The difficulty at this site on the DUF4410 domain-containing protein from Niabella is its mixture of charges. The target's Arg94, Arg111 and Arg114 lie among Glu112, Glu136, aromatic rings and exposed backbone, and a binder has to repay the cost of stripping water from any polar group it covers. Here a helical minibinder addresses the site with its second and third helices. All structures and outcomes below come from computational prediction, and real binding could differ.

Target sequence: MKGLRTVVLLITLLVIGNTIKGQQFLQQGSKIYVSSVNKQEHAGTVKDEMIRQLEEWGYWKVVRSKKEADLVLDLNVQTHRGMTAWSWGGVTVRAAASIEDPSGETLWQSREYRANPNGTNGFNTAQATVRKIVGEMQKRFGRER

Starting binder: GLYEELIEILDSGEKNIATIHNKLMSVLYKYSDQSSDIKYKMRIEKLINKIEKYADKYYGKEDEEALQKFIEEVKEAVEEFKNQ

Predicted structure:
């Protein structure tokens, strides 16, 4: 009735996409540099908070120089003005992270997150958004010993 | 328009749920930011919330079944949005 053998072969081919080629850099203890490539409002706060939470987590060693790094974490921060209650001062902050190897190839990309700041300050919004991104990293990488 | 751009992303052949999700968010916020119609902005916000919920449900599983279910559920939400 169904092409079961064909489906199995297609599933096998799809698994090949998760090669181990770049995975060696994602292992615990690698040196990571946090970068923000855009100049959006709050991008610096998100960057600083990412550094703080990565240092707290301790899976990678955060370095202060791109030259020293095995990995570059790029933050993409976007802001939008609105009148909704979930925006601090009428501004929504969205962020996503990607991790690249030294050649610039993307090894991993987070989902985009936003946080409701309860309207009081941008630091709380940056902290909450970064916590979601780091939480995603911890689920993907940190469950391993 | 919005519908066509969303469907184009969903039919693009992209296999990475995070990539699909992030592209959908970019389009949705683009159309929301361009509009001065509060009711329309609220409808977009509701769609964003649904897509985030589906992403929460399927992201991290990284197999073809999860990808297909994510795309299918998002398409249903997009069709519902169109028909409102």
């Amino acid at each position: 009735m169904k092409g079961l053998r064909t489906v199995v072969l297609l599933i096998t081919l799809l698994v090949i996409g998760n090669t181990i080629k770049g995975q060696q850099f994602l292992q615990q203890g690698s040196k990571i540099y946090v970068s923000s490539v855009n100049k959006q409002e709050h991008a610096g706060t998100v960057k600083d908070e990412m550094i703080r939470q990565l240092e707290e987590w301790g899976y990678w060693k955060v370095v202060r120089s791109k030259k020293e790094a095995d990995l570059v974490l790029d933050l993409n921060v976007q802001t939008h003005r609105g009148m909704t209650a979930w925006s601090w001062g009428g501004v929504t902050v969205r962020a996503a992270a990607s991790i690249e190897d030294p050649s610039g190839e993307t090894l991993w990309q987070s989902r985009e997150y936003r946080a409701n700041p309860n309207g009081t300050n941008g630091f709380n919004t940056a902290q909450a958004t970064v916590r979601k991104i780091v939480g995603e990293m911890q689920k993907r990488f940190g469950r391993e010993r | 328009g919005l519908y066509e751009e969303l469907i184009e992303i969903l039919d693009s052949g992209e296999k990475n749920i995070a990539t699909i999700h992030n592209k959908l968010m970019s389009v949705l916020y683009k159309y929301s930011d361009q509009s001065s119609d509060i009711k329309y902005k609220m409808r977009i916000e509701k769609l964003i919330n649904k897509i985030e919920k589906y992403a929460d449900k399927y992201y991290g599983k990284e197999d073809e079944e999860a990808l297909q279910k994510f795309i299918e559920e998002v398409k249903e939400a997009v069709e519902e949005f169109k028909n409102q």

In the discussion, residues numbered 80 or above are the target's, and lower numbers are the binder's unless marked otherwise.

## Design 1: N22D/Y29D/E52D

Asn22 hydrogen bonds to the backbone of Ser110 and Glu112, Tyr29 lies against His80 and Arg94 and bonds to Arg114, and Glu52 forms a salt bridge with Arg114. With aspartate at all three positions, the modelled interface deteriorates sharply. No reliable pose emerges, and this design alone cannot say which change is responsible.

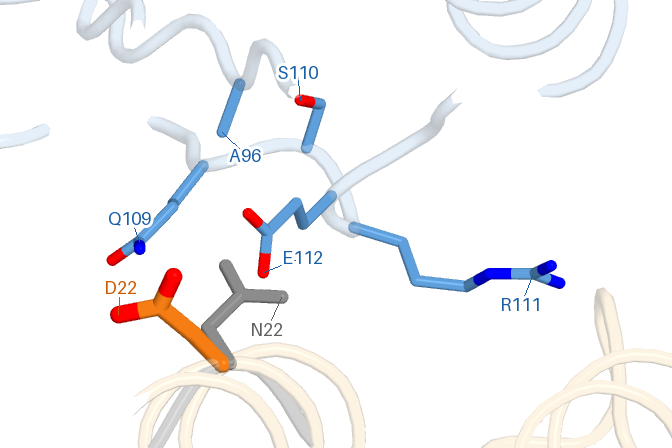
N22D overlaid on the earlier pose near Ser110, Arg111 and Glu112, with the old side chain gray, the new one orange and target residues blue. These views use one predicted model apiece and draw its polar contacts as dashes; only those that persist from model to model count as bonds in the text.

## Design 2: S26K

Ser26, on helix 2, only grazes Arg94. Lysine leaves the modelled interface essentially unchanged. It too hardly reaches the arginine, so its charge can probably stay in solvent.

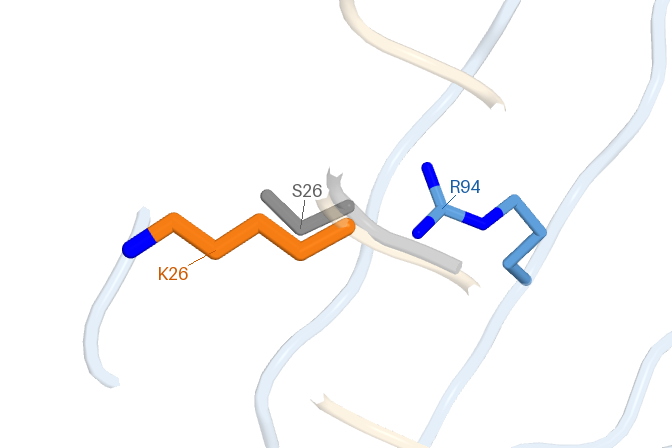
S26K beside the target's Arg94.

## Design 3: E64M

Glu64 sits on helix 4 with no lasting target contact. The modelled interface holds steady with methionine, which finds no partner either.

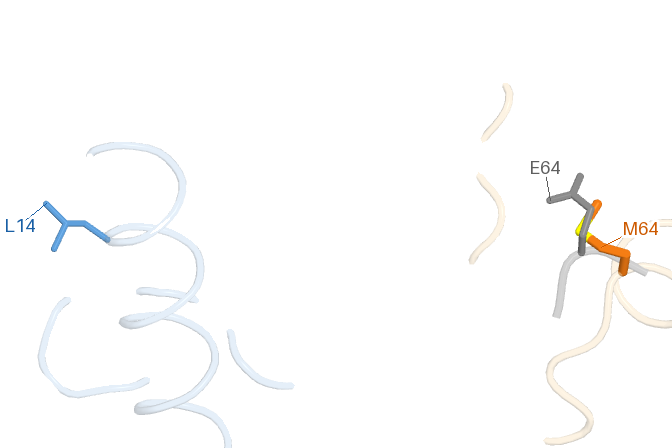
E64M with the target's Leu14.

## Design 4: N22D

This change isolates Asn22, which rests against Arg111 and Glu112 while making its backbone hydrogen bonds. The modelled interface deteriorates severely, and the binder has no dependable placement. Aspartate keeps the shape but cannot donate a side-chain hydrogen bond, and it brings negative charge near Glu112. This change could be enough to explain design 1.

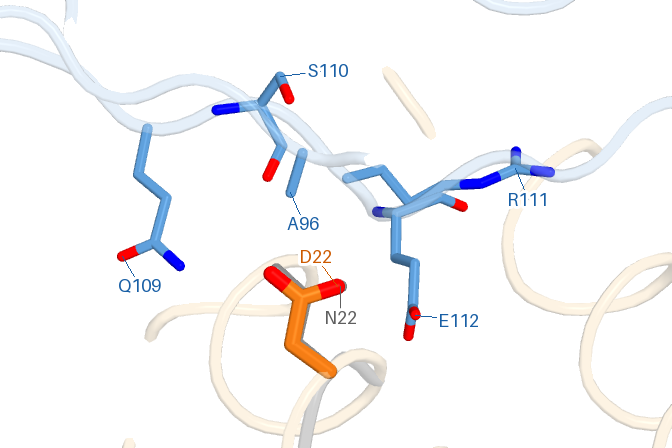
N22D superimposed on the earlier pose by Ser110, Arg111 and Glu112.

## Design 5: N49D/E52Q/A55D

On helix 3, Asn49 hydrogen bonds to Arg114, Glu52 pairs with the same arginine, and Ala55 touches Arg111. The result is a large deterioration of the modelled interface, with no trustworthy pose. Losing the salt bridge or burying an aspartate could each contribute. Extra negative charge near the arginines is evidently no guarantee of a fit.

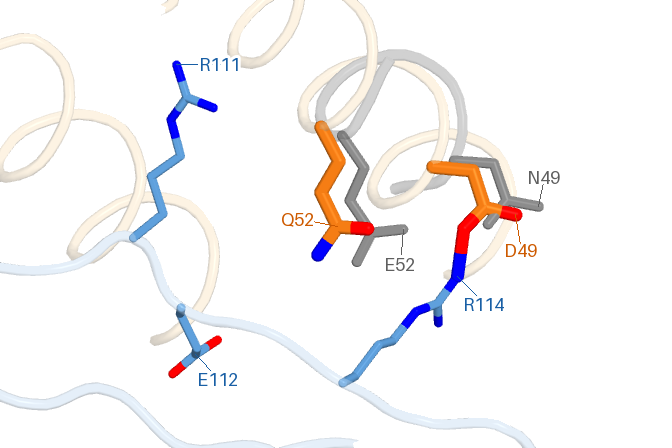
N49D and E52Q near Arg111, Glu112 and Arg114.

## Design 6: A18N/K41L/I48L

Ala18 on helix 2 touches Arg111. On helix 3, Lys41 has no steady partner and Ile48 just brushes Arg114. The modelled interface improves, and this becomes the working design.

Asn18 hydrogen bonds to Glu136 and the Gln109 backbone while contacting Ser110 and Arg111. Both leucines settle against Trp86, whose broad ring suits nonpolar side chains. Tyr59 gives up its Arg111 contact and Glu136 bond, and now touches Lys139. Either the polar or the nonpolar additions could account for the gain.

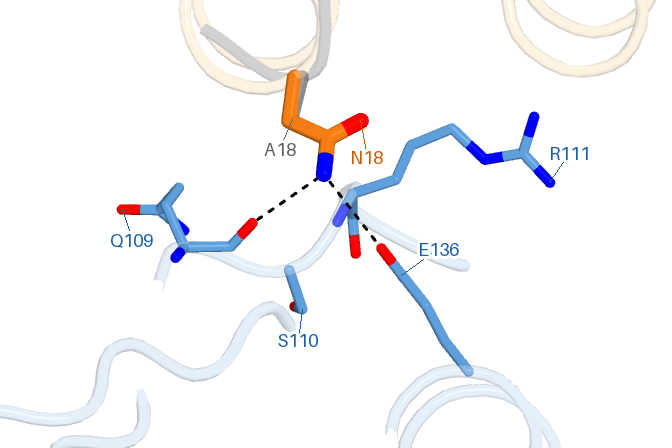
A18N among Gln109, Ser110, Arg111 and Glu136.

## Design 7: A55R

Ala55 offers Arg111 just a methyl group. With arginine there, the modelled interface deteriorates. Arg55 reaches the Glu112 backbone with a hydrogen bond but places its positive charge close to Arg111, and Asn18 loses its hydrogen bonds. Repulsion and crowding probably outweigh the added bond.

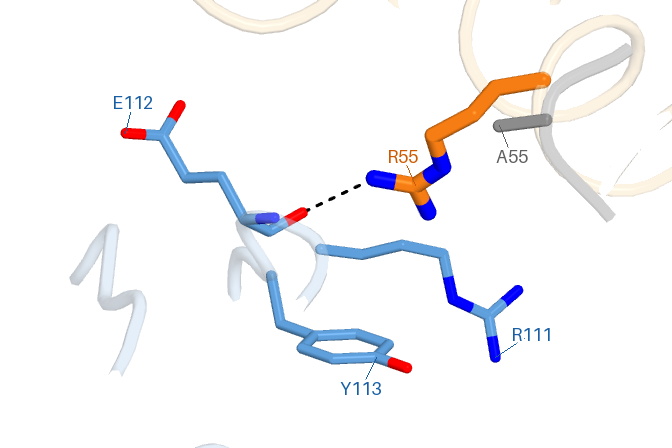
A55R next to Arg111, Glu112 and Tyr113.

## Design 8: D56R

Asp56, on helix 3, forms a salt bridge with Arg111. Reversing its charge makes the modelled interface deteriorate. Arg56 still lies against Arg111, so attraction has presumably become repulsion. New hydrogen bonds from helix 2 and just beyond it to Arg94 and Arg81 do not compensate.

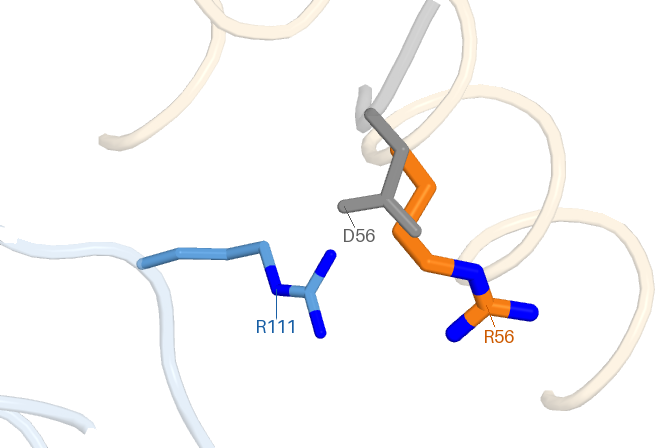
D56R beside Arg111.

## Design 9: M25R

In the working design, Met25 on helix 2 makes only glancing contact with Arg94 and Glu112. The modelled interface nevertheless deteriorates drastically with arginine, leaving no credible pose. So light a contact does not explain this, though a positive charge may be hard to accommodate near Arg94 and Arg114.

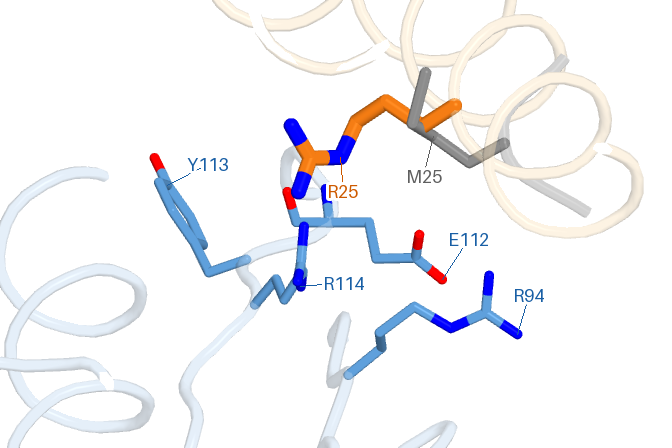
M25R near Arg94, Glu112, Tyr113 and Arg114.

## Design 10: H21D

His21, on helix 2, rests against Arg111 and Glu112. Aspartate causes the modelled interface to deteriorate. The binder shifts, Asp21 forms a salt bridge with Arg114, and Asn18 loses its hydrogen bonds. The new ion pair seems a poor exchange for the ring's packing and the earlier alignment.

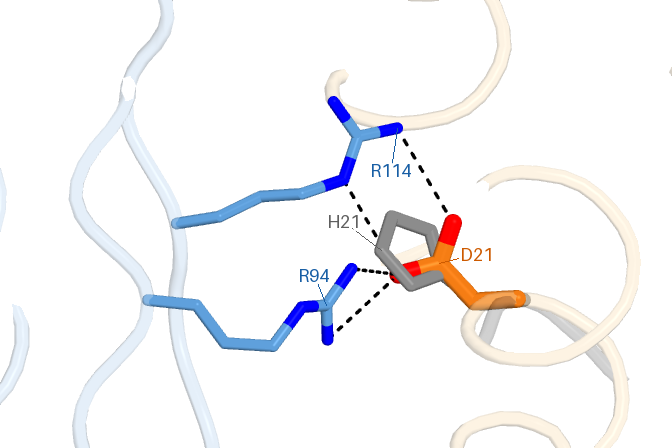
H21D with Arg94 and Arg114, the old binder overlaid on the new pose.

## Design 11: Y29L

Tyr29 now contacts His80, Trp86 and Arg94, and hydrogen bonds to Arg114. The modelled interface deteriorates when leucine takes over. Leu29 keeps His80 and Arg94 but misses the other two, which suggests that tyrosine's reach, and perhaps its hydroxyl, matter here.

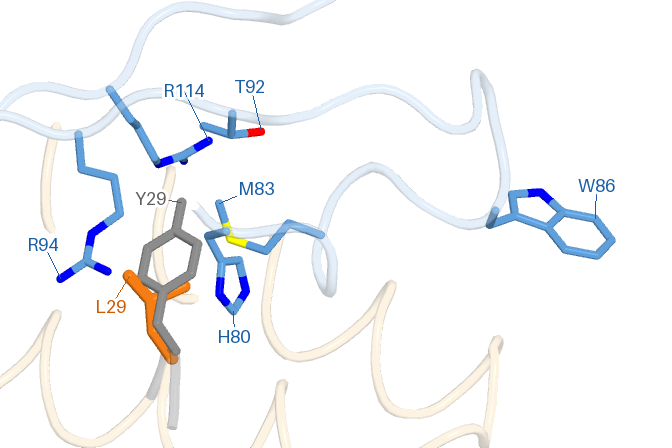
Y29L among His80, Trp86, Arg94 and Arg114.

## Design 12: N18S

Asn18 bonds to Glu136 and the Gln109 backbone, and touches Ser110 and Arg111. Serine makes little difference to the modelled interface, so the working design keeps asparagine. Ser18 retains only the Arg111 contact, while helix 3 picks up Met83 and Asn116. Either those contacts compensate, or Asn18's bonds are worth little and the leucines matter more in design 6.

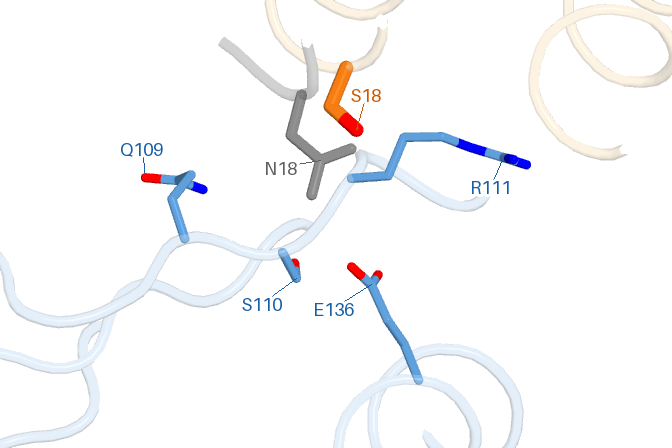
N18S near Gln109, Ser110, Arg111 and Glu136.

## Design 13: H21F

Here His21, lying against Arg111 and Glu112, gives way to another ring. The modelled interface improves greatly, and Phe21 joins the working design. It touches the same two residues, and Leu48 gains contact with Arg114. Phenylalanine probably covers the hydrocarbon portions of these long side chains better, with no ring nitrogens to dehydrate. That reading also fits aspartate's poor showing.

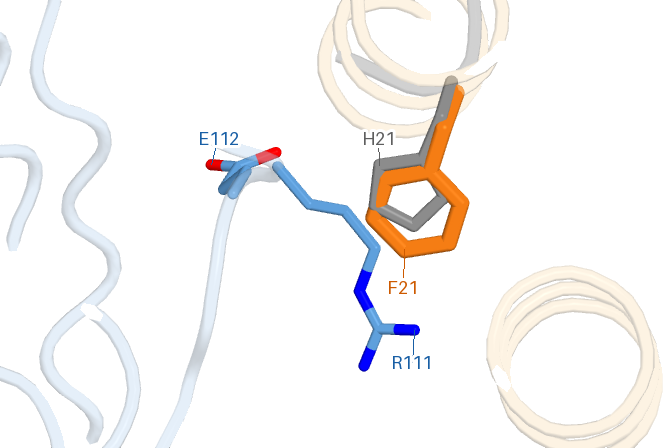
H21F against Arg111 and Glu112.

## Design 14: N22K

Asn22 still bonds to the backbone of Ser110 and Glu112. Lysine brings a steep deterioration in the modelled interface. Lys22 touches Glu112 but makes neither backbone bond, and the binder moves, pulling Asn18 from its former partners. A charge complementary to Glu112 apparently cannot replace the amide.

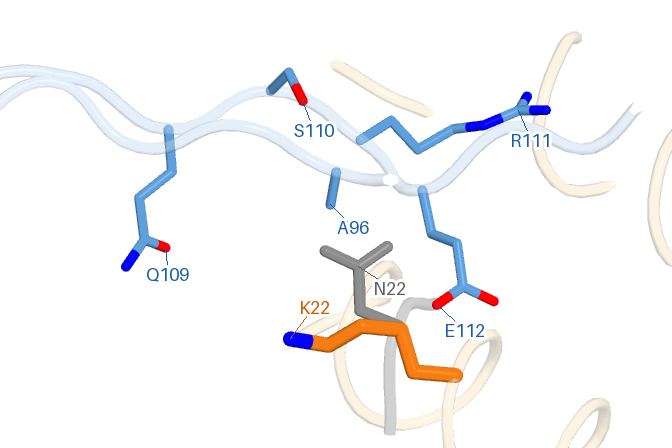
N22K near Ser110, Arg111 and Glu112.

## Design 15: N22V

Valine puts a compact, uncharged group in place of Asn22 and its backbone bonds. Again the modelled interface deteriorates heavily. The pose slips, and Val22 merely touches Glu112. With acidic, basic and nonpolar replacements all faring badly, the likeliest requirement is a short amide that can both donate and accept hydrogen bonds.

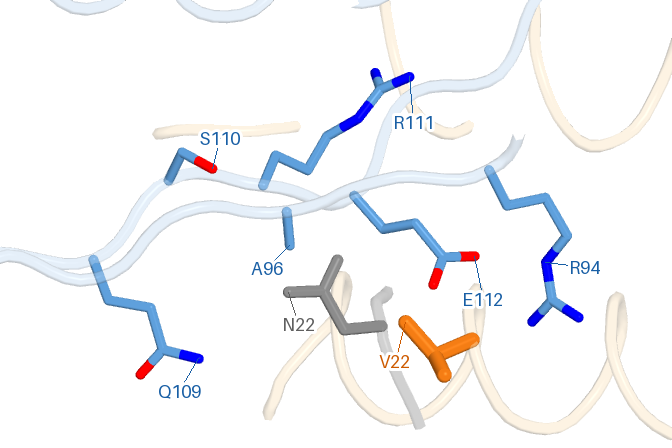
N22V near Ser110, Arg111 and Glu112.

## Design 16: I20T

Ile20, on helix 2, has no persistent contact with the target. With threonine the modelled interface improves, and the change is carried forward. Thr20 does not touch the target either, but Tyr59 in the loop after helix 3 gains contact with Tyr113 and Gly135 and a hydrogen bond to the Lys132 backbone. A small rearrangement within the binder is possible, though the contacts do not reveal the link.

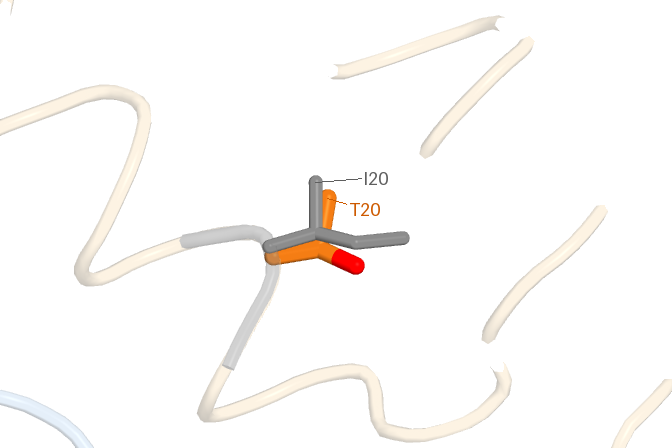
I20T, with no target residue near enough to draw.

## Design 17: E45K/E52I/Y59F

Glu45 lies against Ala85 and Trp86, and Glu52 pairs with Arg114. Tyr59 contacts Tyr113, Gly135, Glu136 and Lys139, and bonds to the backbone of Lys132 and Glu136. The modelled interface deteriorates badly, and no convincing pose remains. A reversed charge, a lost salt bridge and a missing hydroxyl arrive together, so none can be singled out.

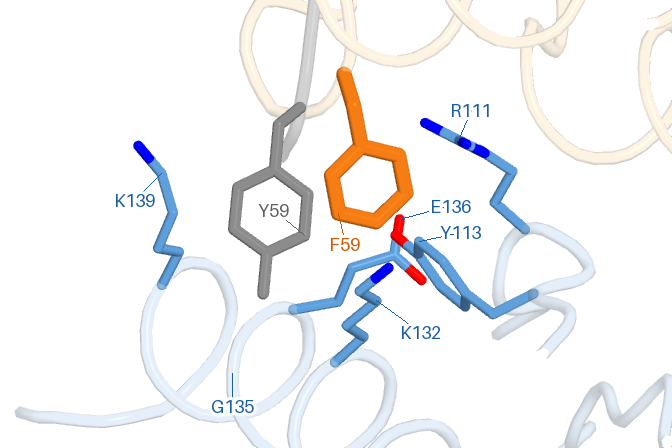
Y59F overlaid on the earlier pose among Tyr113, Lys132, Gly135, Glu136 and Lys139.

## What the target asks of a binder

Design 16 is the best overall, combining A18N/I20T/H21F/K41L/I48L. Its modelled interface is confidently predicted and much improved over the start.

Final binder: GLYEELIEILDSGEKNINTTFNKLMSVLYKYSDQSSDIKYLMRIEKLLNKIEKYADKYYGKEDEEALQKFIEEVKEAVEEFKNQ

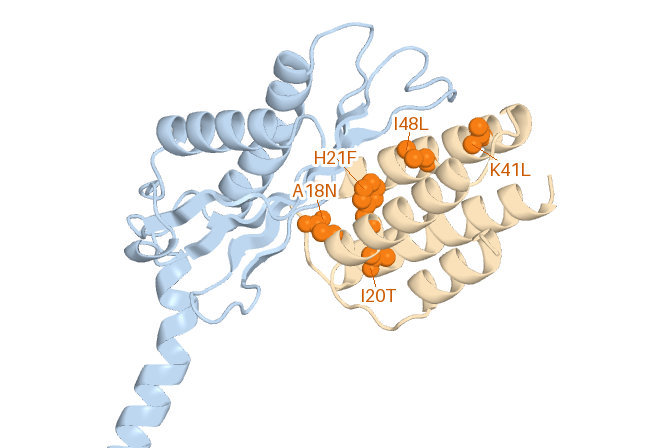
The final complex, with the target pale blue, the binder pale orange and side chains that differ from the start as orange spheres.

The predictions favor an interface centred on the target's stretch from Ser110 to Arg114. On the binder, that means asparagine at 22 for the backbone bonds, phenylalanine at 21 over Arg111 and Glu112, aspartate at 56 to pair with Arg111, and tyrosine at 29 to span His80, Trp86 and Arg94.

Leucines at 41 and 48 by the Trp86 loop, Asn49 and Glu52 at Arg114, and Tyr59 against the target's helix all belong to the favored design, though none is changed alone. Every design that alters Glu52 fares badly, always alongside other changes. Threonine at 20 seems to help indirectly, while positions 18, 26 and 64 tolerate the alternatives tried.

The predictions argue against arginine at 25, 55 or 56, aspartate at 21, and any replacement that sacrifices Asn22's amide. Close packing and well-placed backbone hydrogen bonds appear to serve this charged surface better than additional charges do.